# Mutating a minibinder against a MoaD/ThiS family protein

The target is a MoaD/ThiS family protein from Candidatus Bathyarchaeota archaeon.

Target sequence: MKVTVELLGFLADLAKGKSRFKMEIEAERPTVLTAVKVLGERFGLELERNLVENLYGEVRKAVLILLNGVEVSVLSGLETPIGEGDKITFIPISSGG

Starting minibinder: MDELVEKHYRAFKKLEAYIKSQGGYLSKTIVDALKAFRALAEKFDPEDPEVKEQLRIIDEKLS

The predicted pose of the binder on its target:
């Protein structure tokens, strides 16, 4: 299935300068965390580490993750299900963080 | 519901901080995010001070 990814600020630099693109996800029950892992596979661990904070994949406190405009902490966090045509936006909150 | 309102408001304050760090510039992505934040906030108690503040700020930015 395909989702649209948007990486704002320095996060785009960690994705070879790509700030908006479609991304294929091949998993049976994909979540926001699934998308983070695919981004890490595609662009490297530095990007992935900037999106998640610990071993359990907790979102970094200095990053906002929006699923179709709704911040995921209002939903199920990184375990929030994603589907075909969803838009996932990653916003860095702190430049030093 | 109070927990949901608080989480939503805290997320909004983070978005507001990002916009400030960009000198107030509103990309299409941020405009769409503000509209989504507004749509959800409009489902909350209109007498809640945090809801009122959030809606006022969003409307100002989108005007």
């Amino acid at each position: 299935m395909k989702v649209t990814v948007e990486l704002l600020g320095f996060l785009a630099d960690l994705a070879k300068g790509k700030s908006r693109f479609k991304m294929e996800i091949e998993a049976e029950r994909p979540t926001v965390l699934t998308a983070v892992k695919v981004l890490g596979e595609r662009f490297g661990l530095e990007l992935e580490r900037n999106l998640v904070e610990n071993l359990y994949g907790e979102v970094r406190k200095a990053v906002l993750i929006l699923l179709n405009g709704v911040e995921v902490s209002v939903l199920s966090g990184l375990e929030t299900p994603i589907g075909e045509g969803d838009k996932i936006t990653f916003i860095p909150i702190s430049s030093g963080g | 519901m109070d927990e949901l309102v608080e989480k939503h408001y805290r997320a909004f304050k983070k978005l507001e901080a990002y916009i400030k760090s960009q000198g107030g510039y509103l990309s299409k992505t941020i405009v769409d995010a503000l509209k989504a934040f507004r749509a959800l906030a409009e489902k909350f108690d209109p007498e809640d001070p945090e809801v009122k503040e959030q809606l006022r700020i969003i409307d100002e930015k989108l005007s």

All structures and binding effects here come from computation, and none has been measured.

## Helix 1 beside target L64 and E71

The first candidate, K14I in binder helix 1, is predicted to be tolerated, with binding about unchanged. The lysine lies against target L64 and I93, and isoleucine keeps those partners while adding target A62. Lysine's long hydrocarbon stem probably already supplies the nonpolar surface useful here. The starting sequence remains the best design so far.

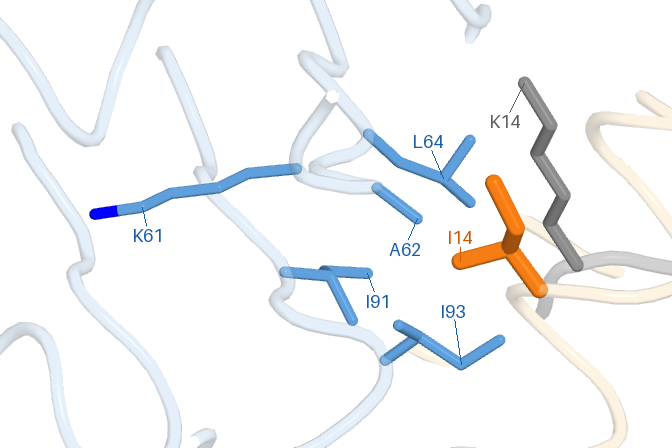
K14I near target K61, A62, L64, I91 and I93, with the old side chain in gray, the new one in orange and target residues in blue. These views use one predicted model apiece and draw its polar contacts as dashes; only those that persist from model to model count as bonds in the text.

K14L is predicted to be neutral as well, and is not adopted. Leucine rests on target L64 and I93 just as lysine does. With both aliphatic replacements accepted, the positive charge at this position looks dispensable.

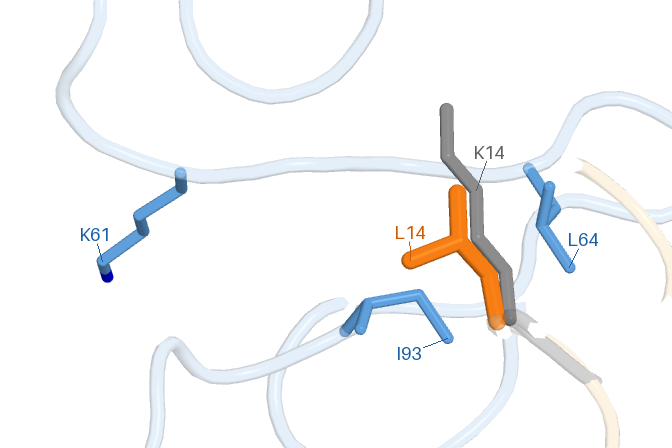
K14L with target K61, L64 and I93.

A11Y is predicted to be severely damaging. The alanine in helix 1 sits against target E71, whereas the tyrosine candidate has no reliable docked arrangement from which to read contacts. A likely explanation is that the helix passes close to the target here, leaving room for a methyl group but not an aromatic ring. A11 stays.

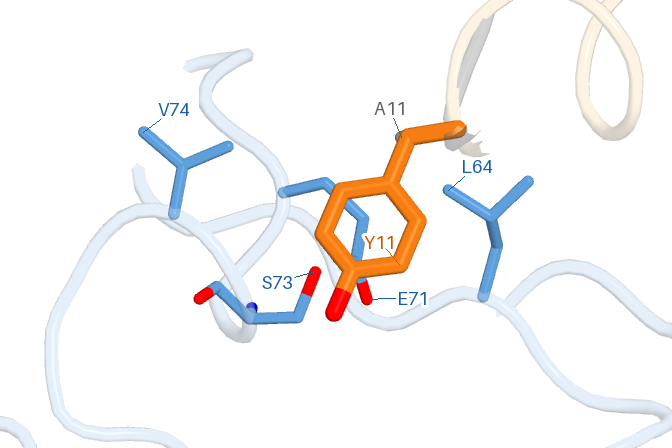
A11Y laid onto the earlier design's pose, with target L64, E71, S73 and V74.

## Side chains facing target V74, L64 and L8

In binder helix 2, L40F is predicted to leave binding about where it is. Leucine only grazes target V74, while the larger phenylalanine settles against both V70 and V74. There is evidently room for the ring, but the extra contact brings no clear benefit, so L40 is retained.

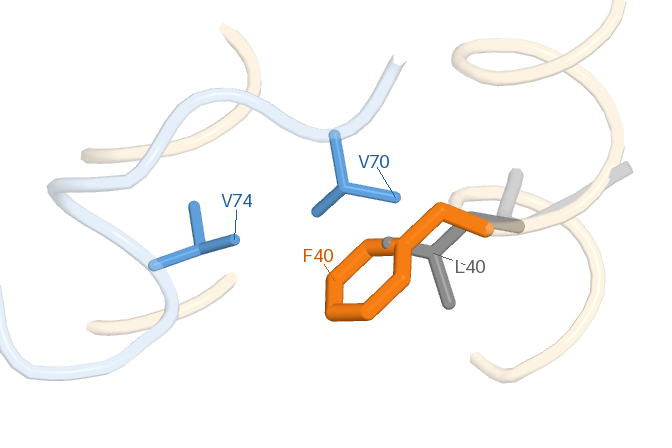
L40F beside target V70 and V74.

The mutation L15A is predicted to diminish binding sharply. Binder L15, in helix 1, meets target L64 in a hydrophobic leucine pairing, and with alanine the complex can no longer be modelled with confidence. Trimming the side chain to a methyl group probably leaves a gap in the interface and may also loosen the binder's own packing. The leucine is kept.

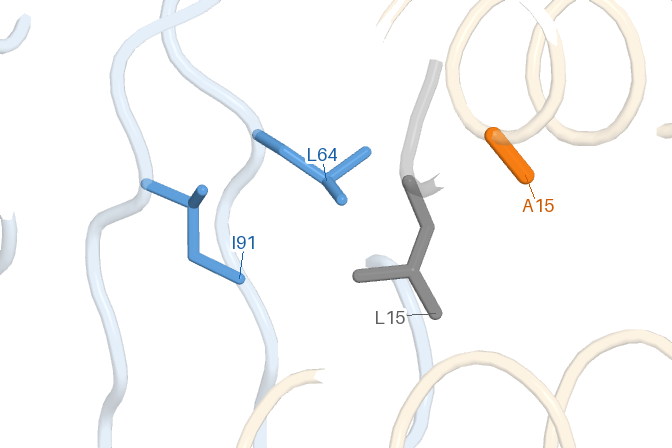
L15A with target L64 and I91.

I30L is predicted to be tolerated without improving anything. Both isomers reach from helix 2 to L8 on a target strand. They have the same size and similar hydrophobicity, which suggests that the location of the branch matters little to this contact. The design keeps I30.

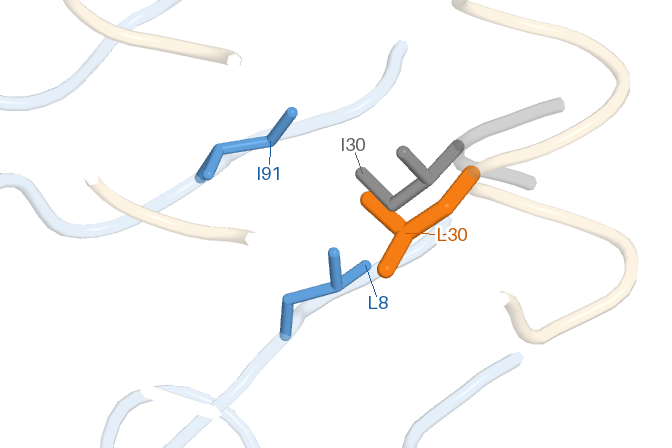
I30L near target L8 and I91.

For K7T, the prediction is again essentially no change. This helix 1 lysine brushes S73 and V74 in a target helix, and the shorter threonine makes fuller contact with both. A compact side chain seems to fit, but the closer packing offers no advantage, and the starting sequence is still the best design so far.

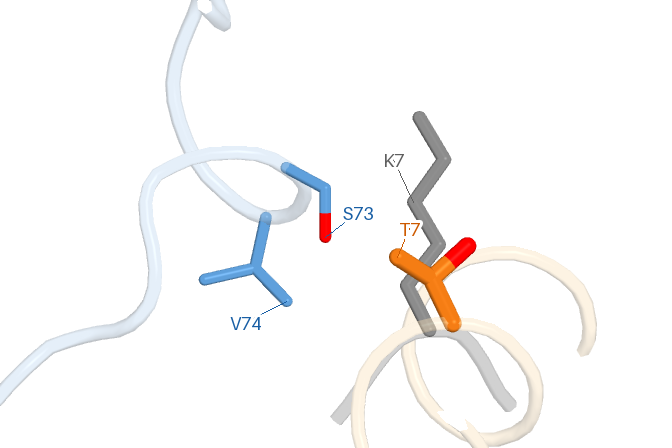
K7T facing target S73 and V74.

## The margins of helix 1, and helix 2 at target G69 and L66

E6R, at the binder's own position 6 in helix 1, is predicted to be advantageous. Neither glutamate nor arginine holds a steady contact with the target, so the contacts do not explain the gain. Reversing the charge might alter long-range electrostatics or interactions within the binder, though that is conjecture. E6R is carried forward.

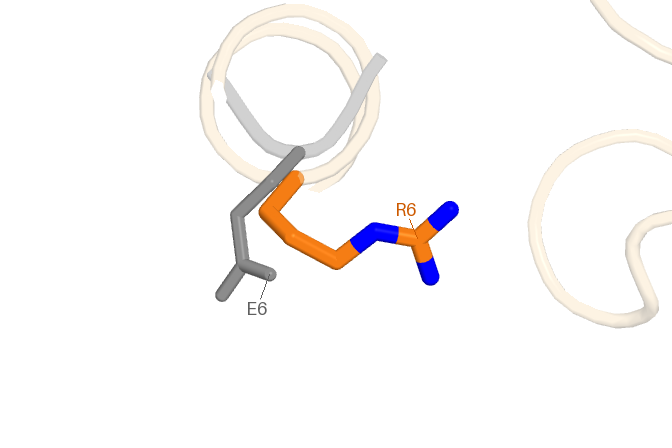
The binder's E6R, with no target residue close enough to be drawn.

Added to that design, A36S is predicted to boost binding. The alanine in helix 2 lies against G69 in a target loop. Serine preserves that contact and also forms a hydrogen bond to the G69 backbone. Glycine has no side chain to shield its backbone, so a small hydroxyl-bearing residue is a natural partner.

Elsewhere, a salt bridge between binder D32 and target K87 disappears, and the new hydrogen bond plausibly outweighs it. The best design so far becomes E6R+A36S.

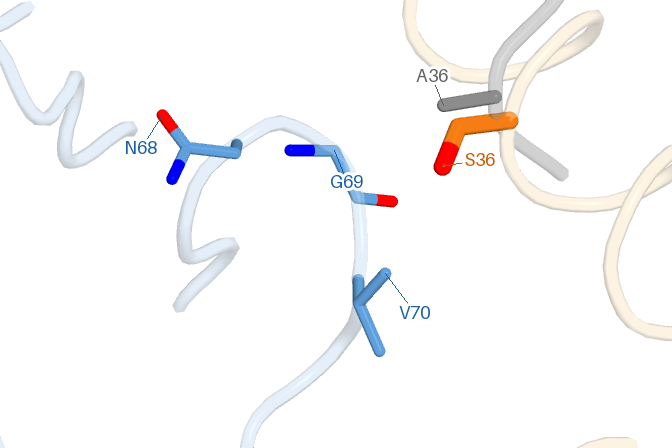
A36S at target N68, G69 and V70.

S36N is predicted to be strongly damaging. Asparagine still touches target G69, but the hydrogen bond to its backbone is gone. An amide is perfectly capable of hydrogen bonding, so the trouble is probably its size and geometry in a spot that suits alanine or serine. S36 stays.

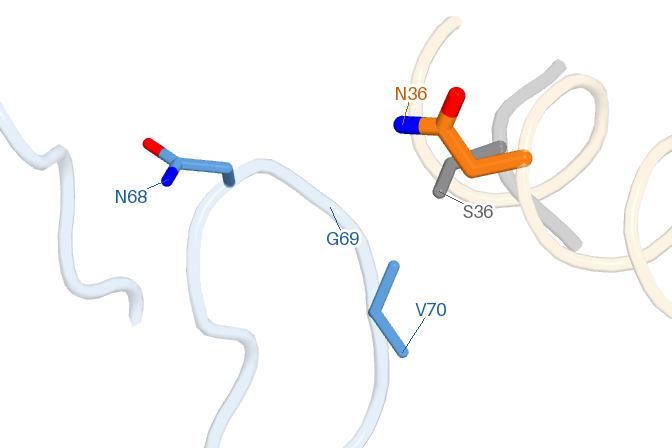
S36N at target N68, G69 and V70.

Q22E, in binder helix 1, is predicted to have no appreciable effect. Neither residue engages the target in a lasting way, so the added negative charge has no obvious partner to attract or repel. The mutation is left out.

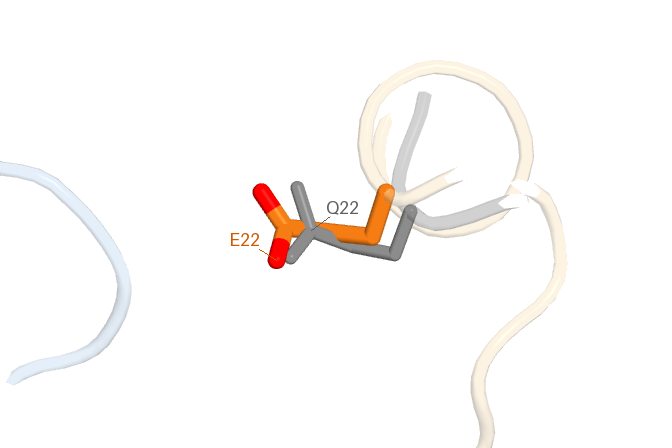
Q22E, with no target residue near enough to be shown.

With F37M, binding is predicted to fall steeply. The phenylalanine in helix 2 rests on target L66, whereas methionine only skims target L64, L66 and G69. Next door, binder S36 loses its hydrogen bond to the G69 backbone.

Methionine is hydrophobic too, but it is slimmer and more flexible. The broad, rigid ring probably both fills the space over L66 and holds this stretch of helix where the serine can reach its partner. F37 is retained.

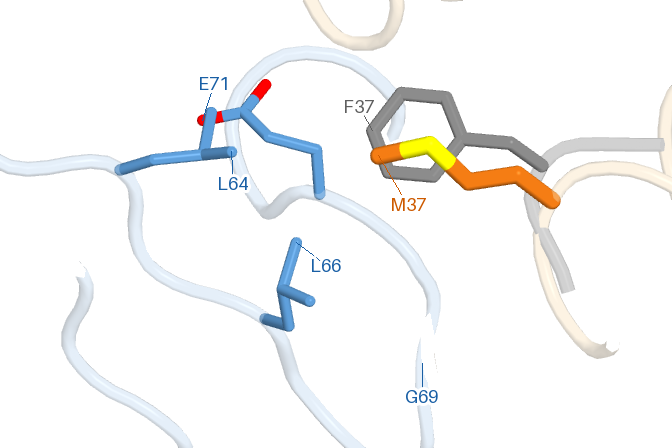
F37M among target L64, L66, G69 and E71.

S36Q is predicted to do great damage. Like asparagine, glutamine remains against target G69 without the backbone hydrogen bond. Binder F37 also leaves target L66 and lies against target E71 instead. Together, the amide candidates suggest that extra bulk at position 36 disturbs how helix 2 sits, and E6R+A36S remains the best design so far.

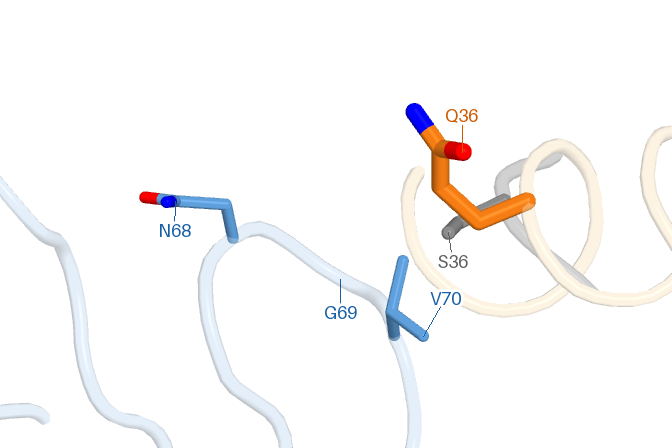
S36Q beside target N68, G69 and V70.

## Helix 1 along target S73, E71 and L64

K7M is predicted to diminish binding. In place of lysine's light touch on target S73 and V74, methionine presses on S73 alone. A long nonpolar side chain may be poorly matched to that polar serine, but the contacts give no firm explanation, since lysine hardly uses V74 to begin with. The design keeps K7.

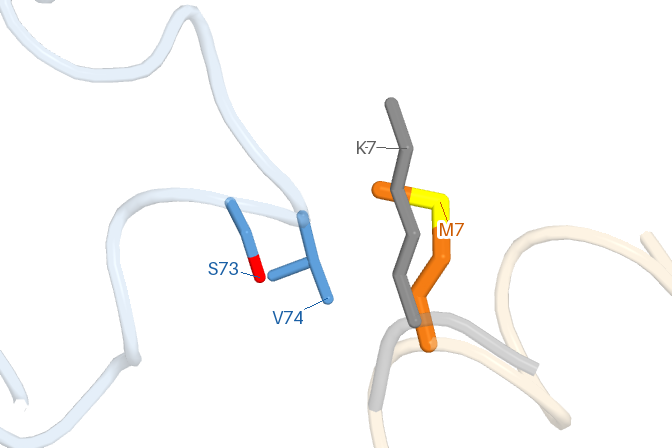
K7M next to target S73 and V74.

The candidate A11L is predicted to be very damaging. Where alanine meets target E71, leucine contacts target L64, and the changes spread across the interface. Binder L15 gains contact with target L64 and binder L40 with target V74. Meanwhile, binder K14 comes off L64, binder I30 off target L8, and binder F37 off target L66.

A new leucine pairing looks attractive in isolation, but here it seems to come at the price of shifting the whole binder. Together with A11Y, this points to a tight size limit at position 11, and the alanine stays.

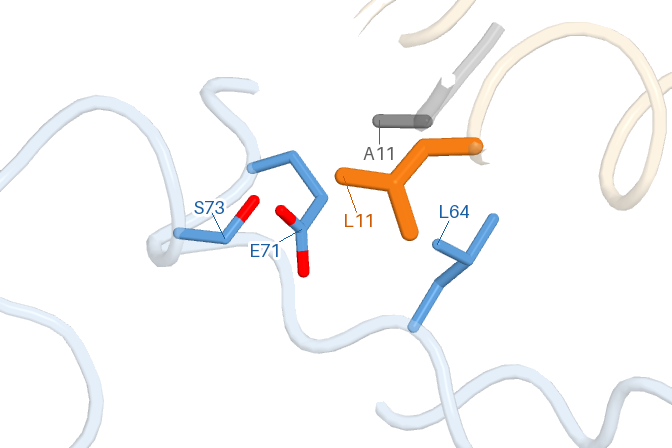
A11L with target L64, E71 and S73.

K14L, now tested on the E6R+A36S background, is once more predicted to be tolerated with no real gain. Leucine keeps lysine's contacts with target L64 and I93 and this time also reaches target K61. As with isoleucine, touching an additional residue does not translate into better predicted binding, so K14 remains.

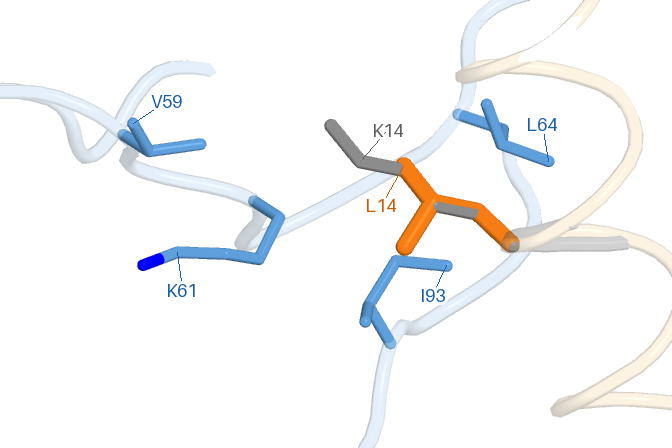
K14L near target V59, K61, L64 and I93.

## Around target L66, V74 and I93

F37N is predicted to diminish binding drastically. The ring's contact with target L66 is lost, and asparagine makes only glancing contact with target G69. Binder S36 again loses its hydrogen bond, and the return of the salt bridge between binder D32 and target K87 does not compensate.

A short polar amide is a poor match for a leucine surface. Since methionine and asparagine both cost the neighboring hydrogen bond, that bond appears to depend on the support of F37, which is kept.

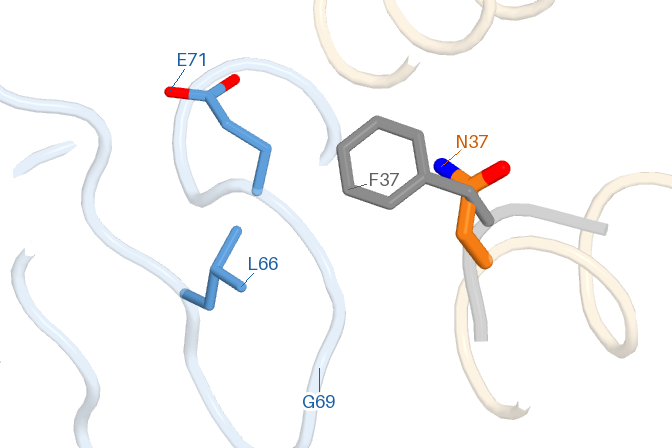
F37N with target L66, G69 and E71.

L40T is predicted to be heavily damaging. In the best design so far, the leucine only brushes target V70 and V74, and threonine has no persistent target contact at all. Binder I30 also loses target L8, while binder F37 picks up target E71.

That is a large effect for a residue with so little direct contact. Because phenylalanine is tolerated here, a bulky hydrophobic side chain may be needed to keep the binder's helices properly arranged. Threonine is smaller, more polar and less comfortable in a helix. L40 stays.

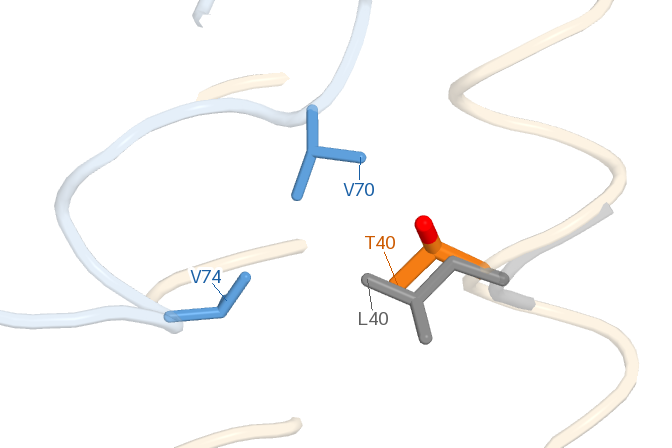
L40T beside target V70 and V74.

A17I, in binder helix 1, is predicted to be advantageous. Alanine has no stable contact with the target, but isoleucine extends to I93 in a target loop, a residue that binder K14 also touches. The gain probably comes from covering more of this hydrophobic side chain, at a position with room for something larger. A17I is carried forward.

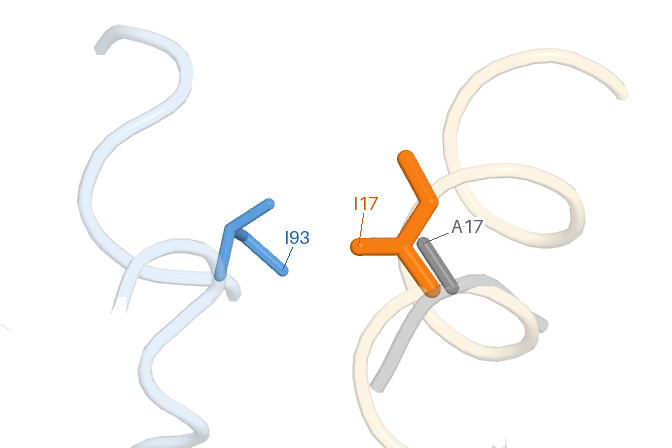
A17I with target I93.

## The assembled interface

The best design overall is E6R+A36S+A17I. It is predicted to bind far better than the starting design, and its interface is modelled with confidence.

Final sequence: MDELVRKHYRAFKKLEIYIKSQGGYLSKTIVDALKSFRALAEKFDPEDPEVKEQLRIIDEKLS

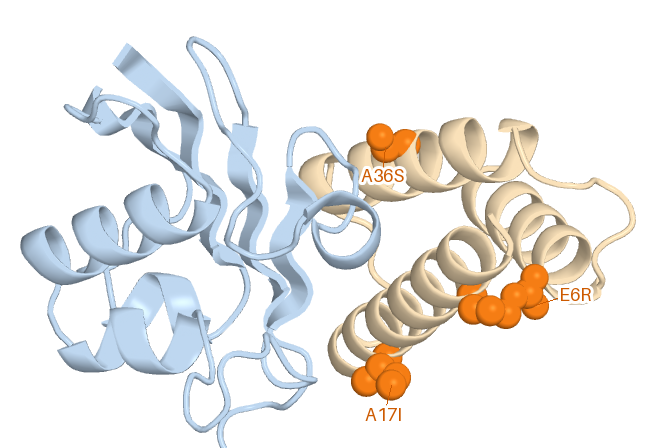
The whole final complex, with the target in pale blue, the binder in pale orange and the side chains that differ from the start as orange spheres.

## What this target wants from a binder

The predictions favor a binder that covers the target's hydrophobic strand residues and the nonpolar side chains beside them. From helix 1, L4 meets target V74, K14 and L15 meet target L64, K14 and I17 meet target I93, and Y18 lies across target L8, I91 and P92. From helix 2, T29 and I30 meet target L8, and F37 covers target L66. Binder T29 also hydrogen bonds to target E6. L4, Y18 and T29 are never mutated, so their importance rests on the modelled contacts alone.

The predictions favor keeping substantial hydrophobic side chains at several binder positions: leucine at 15, isoleucine at 17, phenylalanine at 37, and leucine or phenylalanine at 40. Position 30 accepts isoleucine or leucine, and position 14 accepts either of those or lysine.

Where the binder approaches the target closely, small residues are preferred, with alanine at 11 against target E71 and serine at 36 against target G69. The serine's backbone hydrogen bond appears when it is introduced, but the final model shows only packing there, so that bond should not be taken for granted. Arginine at binder position 6 is favored for reasons the contacts leave open.

The mutations predicted to hurt most are those that enlarge binder positions 11 or 36, shrink 15 or 40, or replace the ring at 37. Methionine at 7 is also disfavored, although lysine and threonine both serve. Extra contact is worth pursuing only with care: it accompanies a predicted gain at 17, makes no difference at 14 or 40, and comes with a disrupted interface when leucine is placed at 11.